# Reshaping a nanobody against a Blastopirellula acetyltransferase

The target is a GNAT family acetyltransferase from Blastopirellula, and the binder is a 113-residue nanobody whose starting design has no reliably modelled position on it. All structures and binding effects here are computed, and none is measured in an experiment.

Target sequence: MITRVASRRDHPACAKIFYAARKATFHWMPPAKIRFDDFEQATADEPIWVAERQRQIVGFVSWWPPENFIHNLFVAPGQQRSGVGEKLLTACLAQIGRPARLKCNIANEAALAFYEKLGWRRDSQSTSPEGLYWLMMLDAEK

Starting nanobody: DVQLVESGGGLVQPGGSLRLSCAASESISSIFLIAWYRQGPGEQRELVAVILSDGRTYYADSVKGRFTISRDNAKNMVYLLMSNLRPEDTAVYYCNRYLNGPWGQGTQVTVSS

Backbone model:
Amino acid sequence: MITRVASRRDHPACAKIFYAARKATFHWMPPAKIRFDDFEQATADEPIWVAERQRQIVGFVSWWPPENFIHNLFVAPGQQRSGVGEKLLTACLAQIGRPARLKCNIANEAALAFYEKLGWRRDSQSTSPEGLYWLMMLDAEK
Amino acid sequence: DVQLVESGGGLVQPGGSLRLSCAASESISSIFLIAWYRQGPGEQRELVAVILSDGRTYYADSVKGRFTISRDNAKNMVYLLMSNLRPEDTAVYYCNRYLNGPWGQGTQVTVSS
């Protein structure tokens, strides 16, 4: 499995993952609000890294540089818990550095545990149209 | 490890221009990003501009339209061209390949009449 910066040709595969992963795991959202074309709006003008296995995209991460904010991290439903998410996050962080930020809905207990195992801490709570979320922080290296 | 050294700061009048330089000890063509930050008196450090290896650029809202980040791979340099400078642009400016440190000495920019 390799990680690399996405090109425009990777976007359709990333959109499929974005839709499928959210449909499978975002139970706090009404299903009708999860739309296939959400990917382009959610990642507009953001750098994207992809994970590729056997010439298939199996996950992606997107980053918003002005706040060093990881906006999206998604793994294809059939590839979850196989280390894809950790490898993507590691590859992204190696390029963008620390401290870094992300938001994680409070209902997403699996993702919160995943981030905490990787050293992210809960900083503060806030609200969005999608509900309450934690602002998560990865502090500067010691 | 790549070393980055800031230079080009100075005293300038409001409305003036200044070009900051970020000199790299190794080739910058393989460095994914280089960014400028600044820290004014009594303020927290803030992001100013980012340039990616593929040429994409991003700016803080406070400097959009006035500042331009650019790179010269042949000279291993990244530049910050600052135009229409204002007193609130007074700060120590830092360049870094990581958006949040470690920090070098920086270069002082003072905008005053």
């Amino acid at each position: 499995m390799i990680t690399r910066v996405a090109s425009r040709r990777d976007h359709p595969a990333c959109a499929k993952i974005f839709y499928a992963a959210r449909k499978a795991t975002f139970h706090w959202m009404p299903p009708a609000k999860i739309r296939f074309d959400d990917f382009e709006q959610a990642t507009a003008d953001e750098p994207i890294w992809v994970a590729e296995r056997q010439r298939q995209i199996v996950g992606f991460v997107s980053w918003w540089p002005p706040e060093n904010f990881i906006h999206n991290l998604f793994v294809a439903p059939g590839q979850q818990r196989s280390g894809v998410g950790e490898k993507l996050l590691t590859a992204c962080l190696a390029q963008i550095g620390r401290p870094a930020r992300l938001k994680c809905n409070i209902a997403n207990e699996a993702a919160l545990a995943f981030y905490e195992k990787l050293g992210w801490r809960r900083d503060s709570q806030s609200t969005s149209p999608e509900g309450l979320y934690w602002l998560m922080m990865l502090d500067a290296e010691k | 490890d790549v070393q980055l050294v800031e230079s080009g700061g100075g005293l300038v009048q409001p409305g003036g221009s200044l070009r900051l330089s970020c000199a790299a000890s190794e080739s910058i063509s393989s460095i994914f990003l280089i960014a400028w930050y600044r820290q004014g008196p009594g303020e927290q450090r803030e992001l100013v501009a980012v340039i990616l290896s593929d040429g994409r650029t991003y700016y803080a809202d406070s400097v959009k339209g006035r500042f331009t980040i650019s790179r010269d791979n042949a000279k291993n340099m990244v530049y910050l061209l600052m135009s229409n400078l204002r007193p609130e642009d007074t700060a120590v400016y830092y360049c870094n390949r990581y958006l949040n440190g470690p920090w070098g000495q920086g270069t002082q920019v003072t905008v005053s009449s």

Residues are numbered sequentially along each chain, not by an antibody scheme. Substitutions are always in the nanobody, whose three variable loops are CDR1, CDR2 and CDR3.

1. The first candidate changes phenylalanine 32 to proline in CDR1 and arginine 56 to glutamine in CDR2. Neither original residue has dependable contacts. It scores below the starting design, which is kept. The nanobody still has no settled position, so contacts cannot explain the difference.

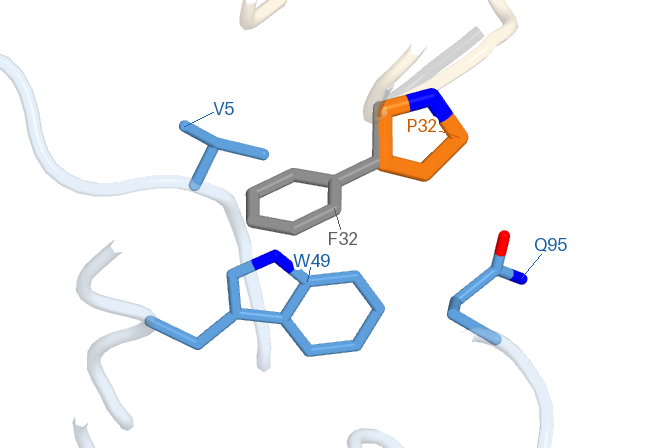
Phenylalanine 32 to proline near target Val5, Trp49 and Gln95, with the old binder overlaid on the new pose, the old side chain gray, the new one orange and target residues blue. The close-ups each come from a single predicted structure, whose polar contacts are dashed; the discussion ignores those that don't recur across predictions.

2. In CDR3, where contacts are equally undefined, this candidate changes tyrosine 98 to phenylalanine and leucine 99 to asparagine. It is predicted to bind better and becomes the best design so far. A pose emerges: Phe98 rests against target Ala94 and Gln95, while Asn99 lies along target Gly97 and Arg98, hydrogen bonding to the Arg98 backbone. A polar side chain plausibly suits this loop, though either substitution could be responsible.

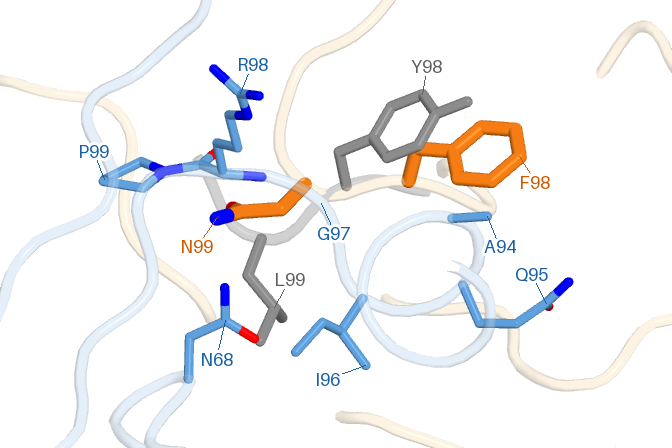
Tyrosine 98 to phenylalanine and leucine 99 to asparagine, with target Asn68 and Ala94 through Pro99.

3. Next comes tyrosine 58 to tryptophan in CDR2. The tyrosine lies against target Pro47, Trp64, Pro65 and Pro66 and hydrogen bonds to the backbone of Asp45. The candidate scores far below the best design so far and is dropped. Its placement is uncertain, perhaps because this pose relies on the tyrosine's hydroxyl or cannot fit a larger ring.

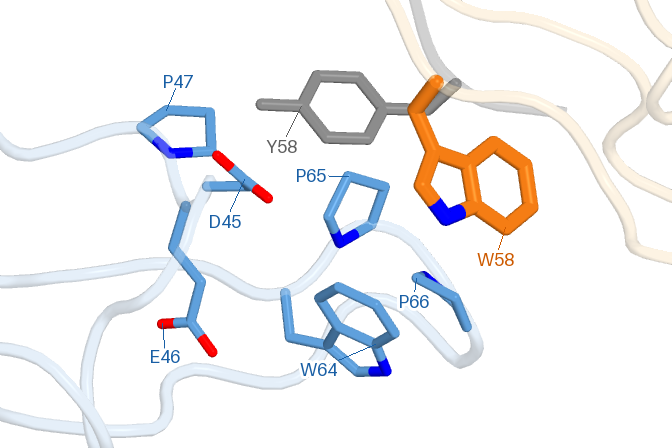
Tyrosine 58 to tryptophan, with target Asp45 through Pro47 and Trp64 through Pro66.

4. Also in CDR2, the next substitution is valine 50 to tryptophan, at a residue that only grazes target Pro65. The modelled interface deteriorates sharply, and the valine stays. No clear pose remains, suggesting that light contact here does not mean room for a bulky ring.

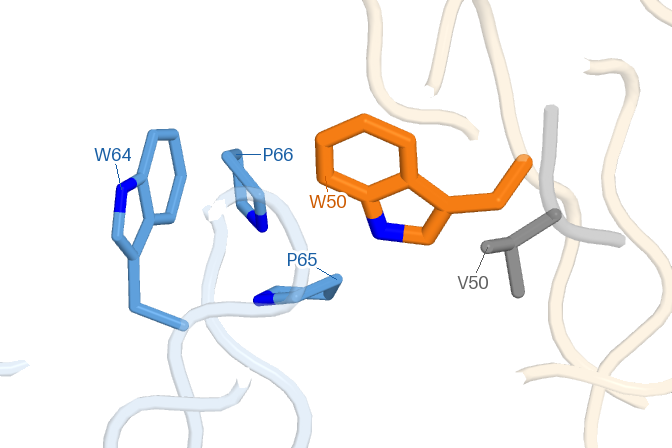
Valine 50 to tryptophan beside target Trp64, Pro65 and Pro66.

5. This candidate changes phenylalanine 32 to alanine, removing a CDR1 ring that nestles among target Val5, Trp49, Trp63 and Gln95. It is predicted to bind much worse and is set aside. The nanobody loses its defined position, probably because, with these neighbors, nothing makes up for the missing hydrophobic surface.

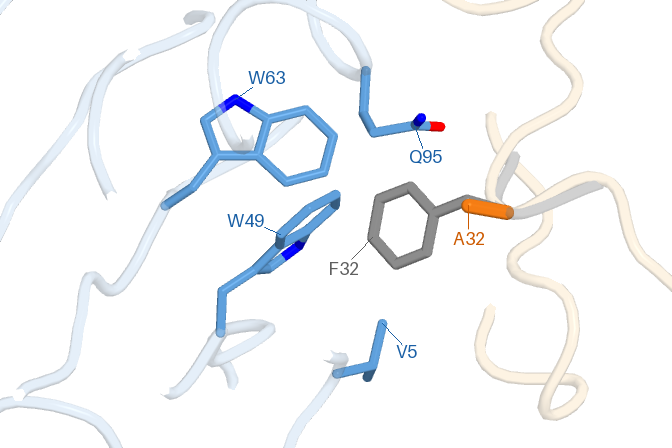
Phenylalanine 32 to alanine, overlaid on the earlier pose with target Val5, Trp49, Trp63 and Gln95.

6. Here phenylalanine 32 to alanine comes with leucine 33 to isoleucine in CDR1, plus arginine 56 to alanine and threonine 57 to alanine in CDR2. Phe32 has the contacts just described, Leu33 touches target Trp63, Arg56 skims target Glu46 and Pro47, and Thr57 has no consistent partner. The candidate outperforms the best design so far by a wide margin in silico, and all four substitutions carry forward.

The pose shifts. Ala32 keeps target Gln95, Ile33 reaches Trp63, Gln95 and Ile96, and Ala56 and Ala57 brush Val5 and Asp45, respectively. The nanobody's Leu47, Val50 and Leu52 gain packing against target Pro65, Trp63 and Val5, in that order, while its Tyr58 loses the bond to Asp45. Smaller side chains may let the nanobody reseat itself, but no single substitution can take the credit.

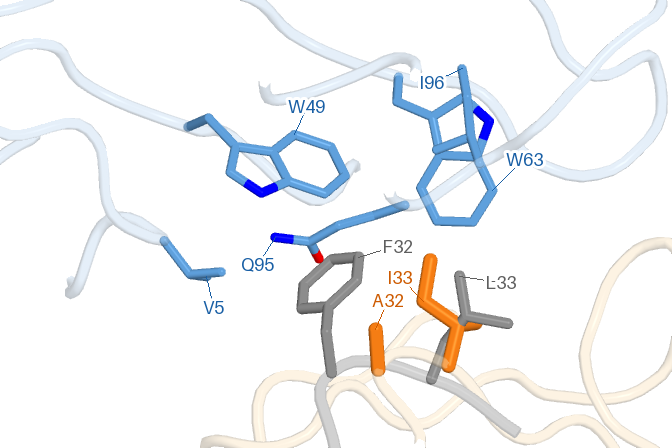
Leucine 33 to isoleucine and phenylalanine 32 to alanine, with target Val5, Trp49, Trp63, Gln95 and Ile96.

7. The next substitution is isoleucine 33 to asparagine, at the CDR1 contact with target Trp63, Gln95 and Ile96. It is computed to be strongly unfavorable and is discarded. The model no longer places the nanobody reliably, likely because a polar amide is a poor partner for this largely nonpolar patch.

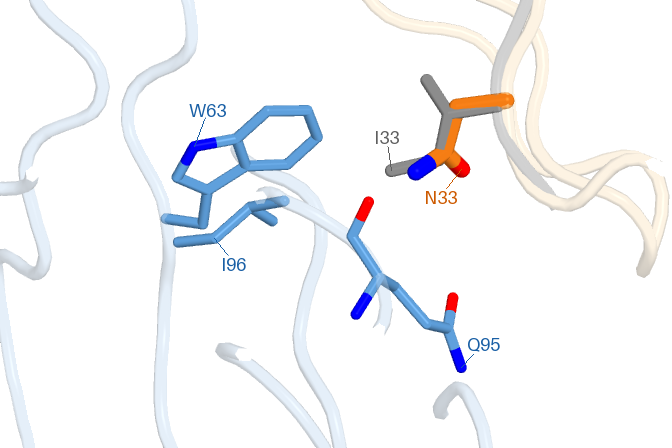
Isoleucine 33 to asparagine, overlaid on the earlier pose with target Trp63, Gln95 and Ile96.

8. This candidate pairs valine 50 to phenylalanine with alanine 56 to arginine in CDR2. Val50 now sits against target Trp63 and Pro65, and Ala56 just reaches target Val5. It scores far below the best design so far, which stands. The pose becomes uncertain. Crowding at 50 would echo candidate 4, but the long arginine could also interfere.

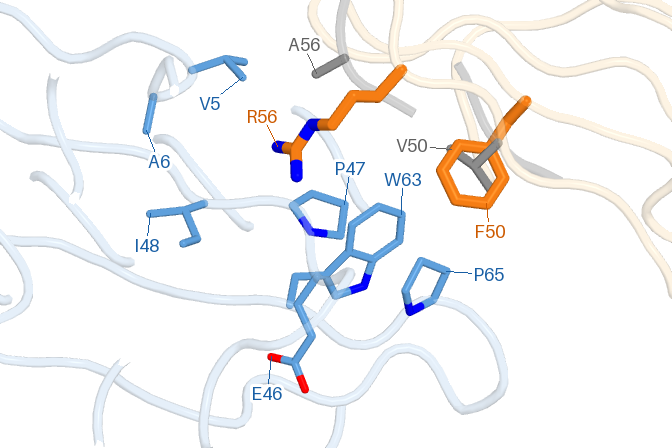
Valine 50 to phenylalanine and alanine 56 to arginine, with target Val5, Ala6, Glu46 through Ile48, Trp63 and Pro65.

9. In CDR3, asparagine 99 to aspartate alters a residue that hydrogen bonds to the backbone of target Ile96 and Arg98. The candidate is predicted to bind far worse, so asparagine remains. No dependable pose is found. Aspartate has nearly the same shape but cannot donate side-chain hydrogen bonds, and its negative charge may be repelled by backbone carbonyl oxygens.

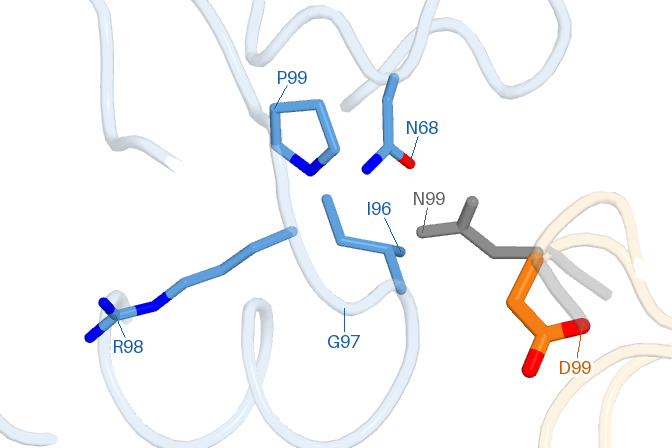
Asparagine 99 to aspartate, with target Asn68 and Ile96 through Pro99.

10. This candidate combines valine 50 to proline, tyrosine 58 to glycine, phenylalanine 98 to tyrosine and asparagine 99 to tyrosine. In CDR2, Val50 touches target Trp63 and Pro65, and Tyr58 covers target Pro47, Trp64, Pro65 and Pro66, with a hydrogen bond to Trp64. In CDR3, Phe98 meets target Trp63, Pro65 and Asn68, and Asn99 holds its backbone bonds. The modelled interface deteriorates severely, and nothing is kept. With no clear pose the cause is open, though losing both the ring at 58 and the amide at 99 is plausibly costly.

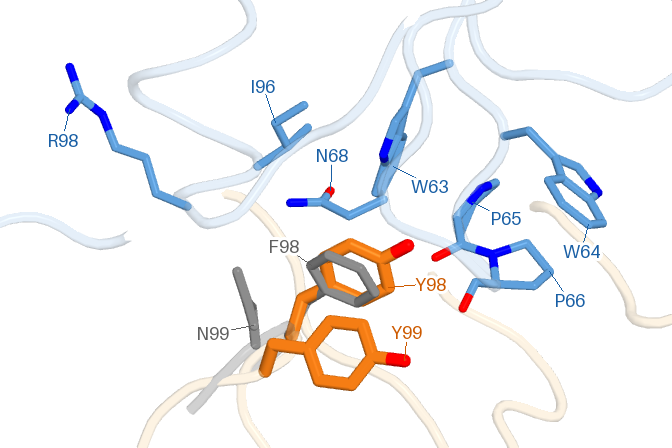
Phenylalanine 98 to tyrosine and asparagine 99 to tyrosine, overlaid on the earlier pose with target Trp63 through Pro66, Asn68, Ile96 and Arg98.

11. Next is isoleucine 33 to leucine, swapping one isomer for another against target Trp63, Gln95 and Ile96. The candidate underperforms in silico, and isoleucine stays. Leucine reaches the same partners, though the nanobody's Tyr58 loses its hydrogen bond to target Trp64. Isoleucine branches closer to the backbone, which may give a better fit.

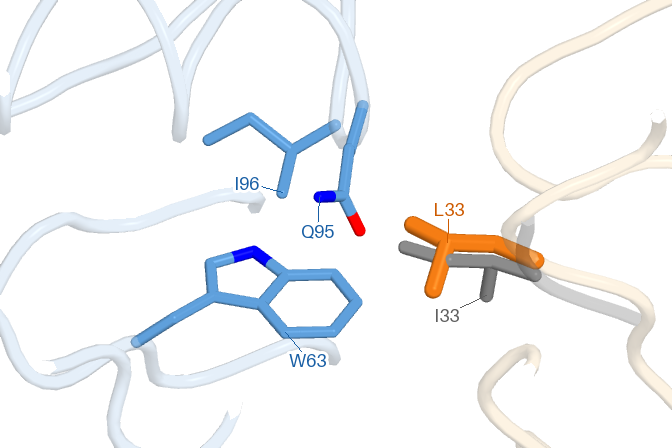
Isoleucine 33 to leucine among target Trp63, Gln95 and Ile96.

12. This candidate joins isoleucine 33 to histidine with tyrosine 58 to valine, altering the contact with target Trp63, Gln95 and Ile96 and the ring over the target's prolines. The pair is computed to be highly unfavorable and is dropped. The nanobody has no settled placement. A polar ring at 33, reduced coverage at 58, or both could account for it.

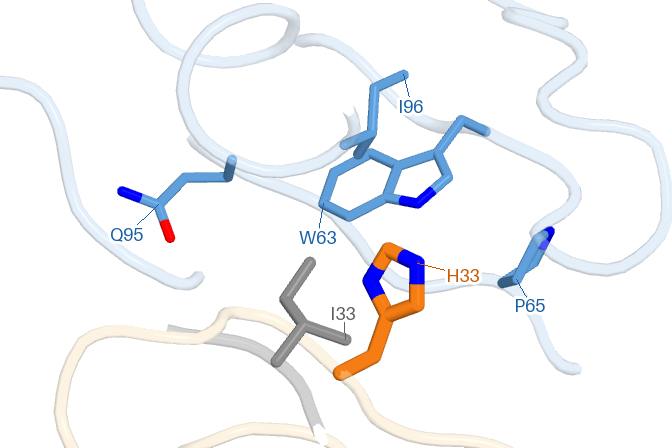
Isoleucine 33 to histidine, with target Trp63, Pro65, Gln95 and Ile96.

13. Tyrosine 58 to tryptophan is now made in the shifted pose, where the tyrosine lies over target Pro47, Pro65 and Pro66 and both touches and hydrogen bonds to Trp64. The modelled interface improves, making this the best design so far. Trp58 keeps the prolines and gives up Trp64. Proline rings stack well on aromatic faces, so the broader indole may more than repay the lost bond. The contrast with candidate 3 suggests that this benefit depends on how the nanobody sits.

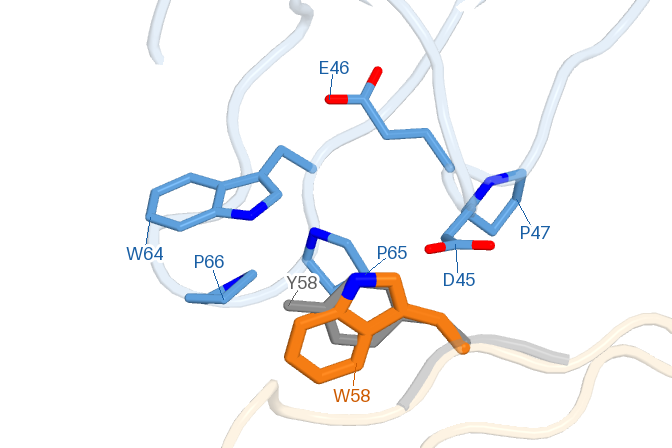
Tyrosine 58 to tryptophan beside target Asp45 through Pro47 and Trp64 through Pro66.

14. Here leucine 52 to valine and alanine 56 to glycine in CDR2 accompany phenylalanine 98 to tyrosine and asparagine 99 to leucine in CDR3. Leu52 presses against target Val5, Pro47 and Trp49, Ala56 grazes Val5, Phe98 meets Trp63, Pro65 and Asn68, and Asn99 bonds to the target backbone. The candidate is predicted to bind worse and is not kept.

Val52 only skims target Val5, Trp49, Trp63 and Gln95, and Gly56 has no regular contact. Tyr98 keeps the ring's partners and adds hydrogen bonds to target Asn68 and the Pro65 backbone, while Leu99 merely touches Asn68. Looser packing and the lost bonds at 99 may outweigh those additions.

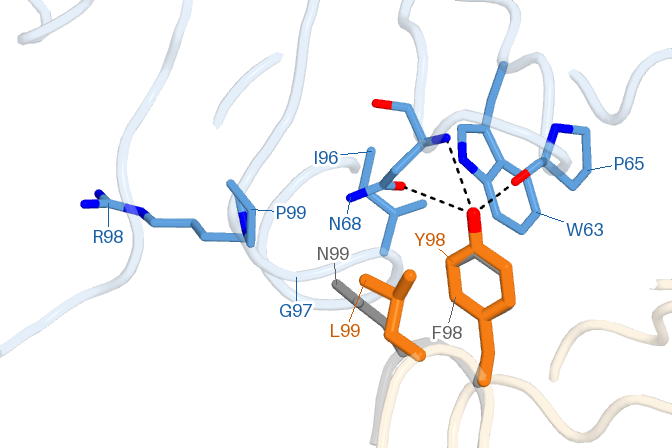
Phenylalanine 98 to tyrosine and asparagine 99 to leucine, with target Trp63, Pro65, Asn68 and Ile96 through Pro99.

15. This candidate carries alanine 56 to lysine, tryptophan 58 to tyrosine, phenylalanine 98 to tryptophan and asparagine 99 to phenylalanine. On the target, the old residues respectively graze Val5, cover the prolines, meet Trp63, Pro65 and Asn68, and bond to the Ile96 and Arg98 backbone. It scores far below the best design so far and is discarded. No reliable pose survives. Tyrosine at 58 supports this pose in candidate 6, so added bulk elsewhere or the missing amide is the likelier cause.

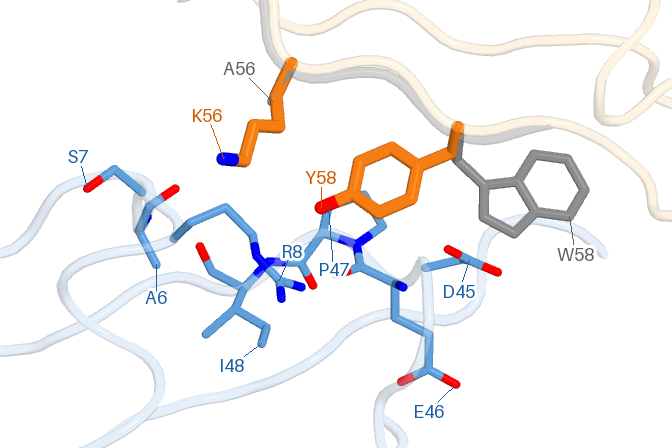
Tryptophan 58 to tyrosine and alanine 56 to lysine, overlaid on the earlier pose with target Ala6 through Arg8 and Asp45 through Ile48.

16. In CDR2, valine 50 to leucine comes with leucine 52 to valine. Val50 contacts target Trp63 and Pro65, and Leu52 spans Val5, Pro47 and Trp49. The candidate underperforms in silico and is set aside. Leu50 keeps the same partners, but Val52 retains only Pro47, and the nanobody's Phe98 loses target Pro65. Valine may be too short at 52, and leucine at 50 may nudge its neighbors.

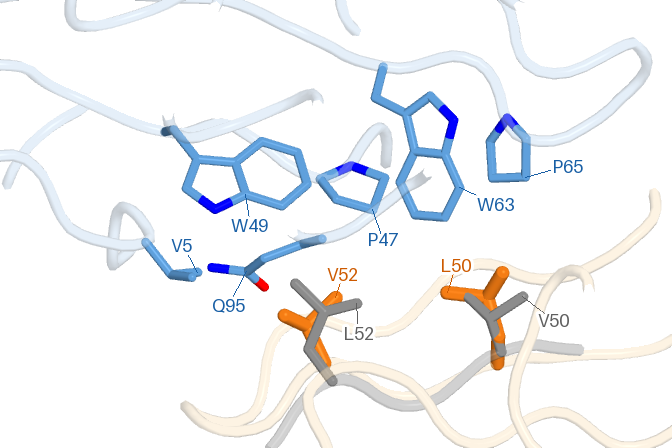
Leucine 52 to valine and valine 50 to leucine, with target Val5, Pro47, Trp49, Trp63, Pro65 and Gln95.

The overall best is candidate 13, which has a confidently modelled interface and is predicted to bind far better than the start. It carries Ala32, Ile33, Ala56, Ala57, Trp58, Phe98 and Asn99.

Final nanobody: DVQLVESGGGLVQPGGSLRLSCAASESISSIAIIAWYRQGPGEQRELVAVILSDGAAWYADSVKGRFTISRDNAKNMVYLLMSNLRPEDTAVYYCNRFNNGPWGQGTQVTVSS

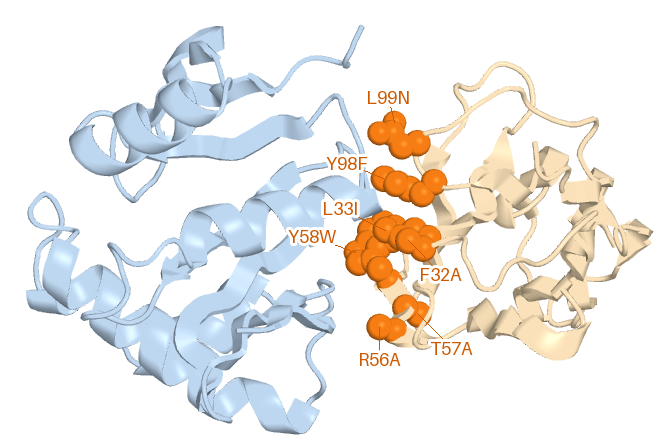
The final complex, with the target pale blue, the nanobody pale orange and side chains that differ from the start as orange spheres.

## What this target wants from a binder

The predictions favor close-fitting nonpolar side chains around target Trp63 and the nearby prolines. The nanobody's Ile33 meets Trp63, Gln95 and Ile96, and its compact Val50 and aromatic Phe98 share Trp63 and Pro65. A broad ring at 58 covers target Pro47, Pro65 and Pro66, helped by framework Leu47, while Leu52 appears to have the length to span Val5, Pro47 and Trp49.

Among polar contacts, the predictions favor a neutral amide at 99 that can hydrogen bond to the backbone of target Ile96 and Arg98. The final model also has the nanobody's Asp54 against target Val5 and a salt bridge from framework Lys64 to target Asp45, though neither position is varied.

The computed results argue against polar residues at 33, aromatic rings at 50 and aspartate at 99. Shortening 52 or 58 and placing long, positive side chains at 56 also look unfavorable, but appear only in combination. Context matters too: alanine at 32 is favored only together with the substitutions at 33, 56 and 57, and tryptophan at 58 only in the pose that follows them.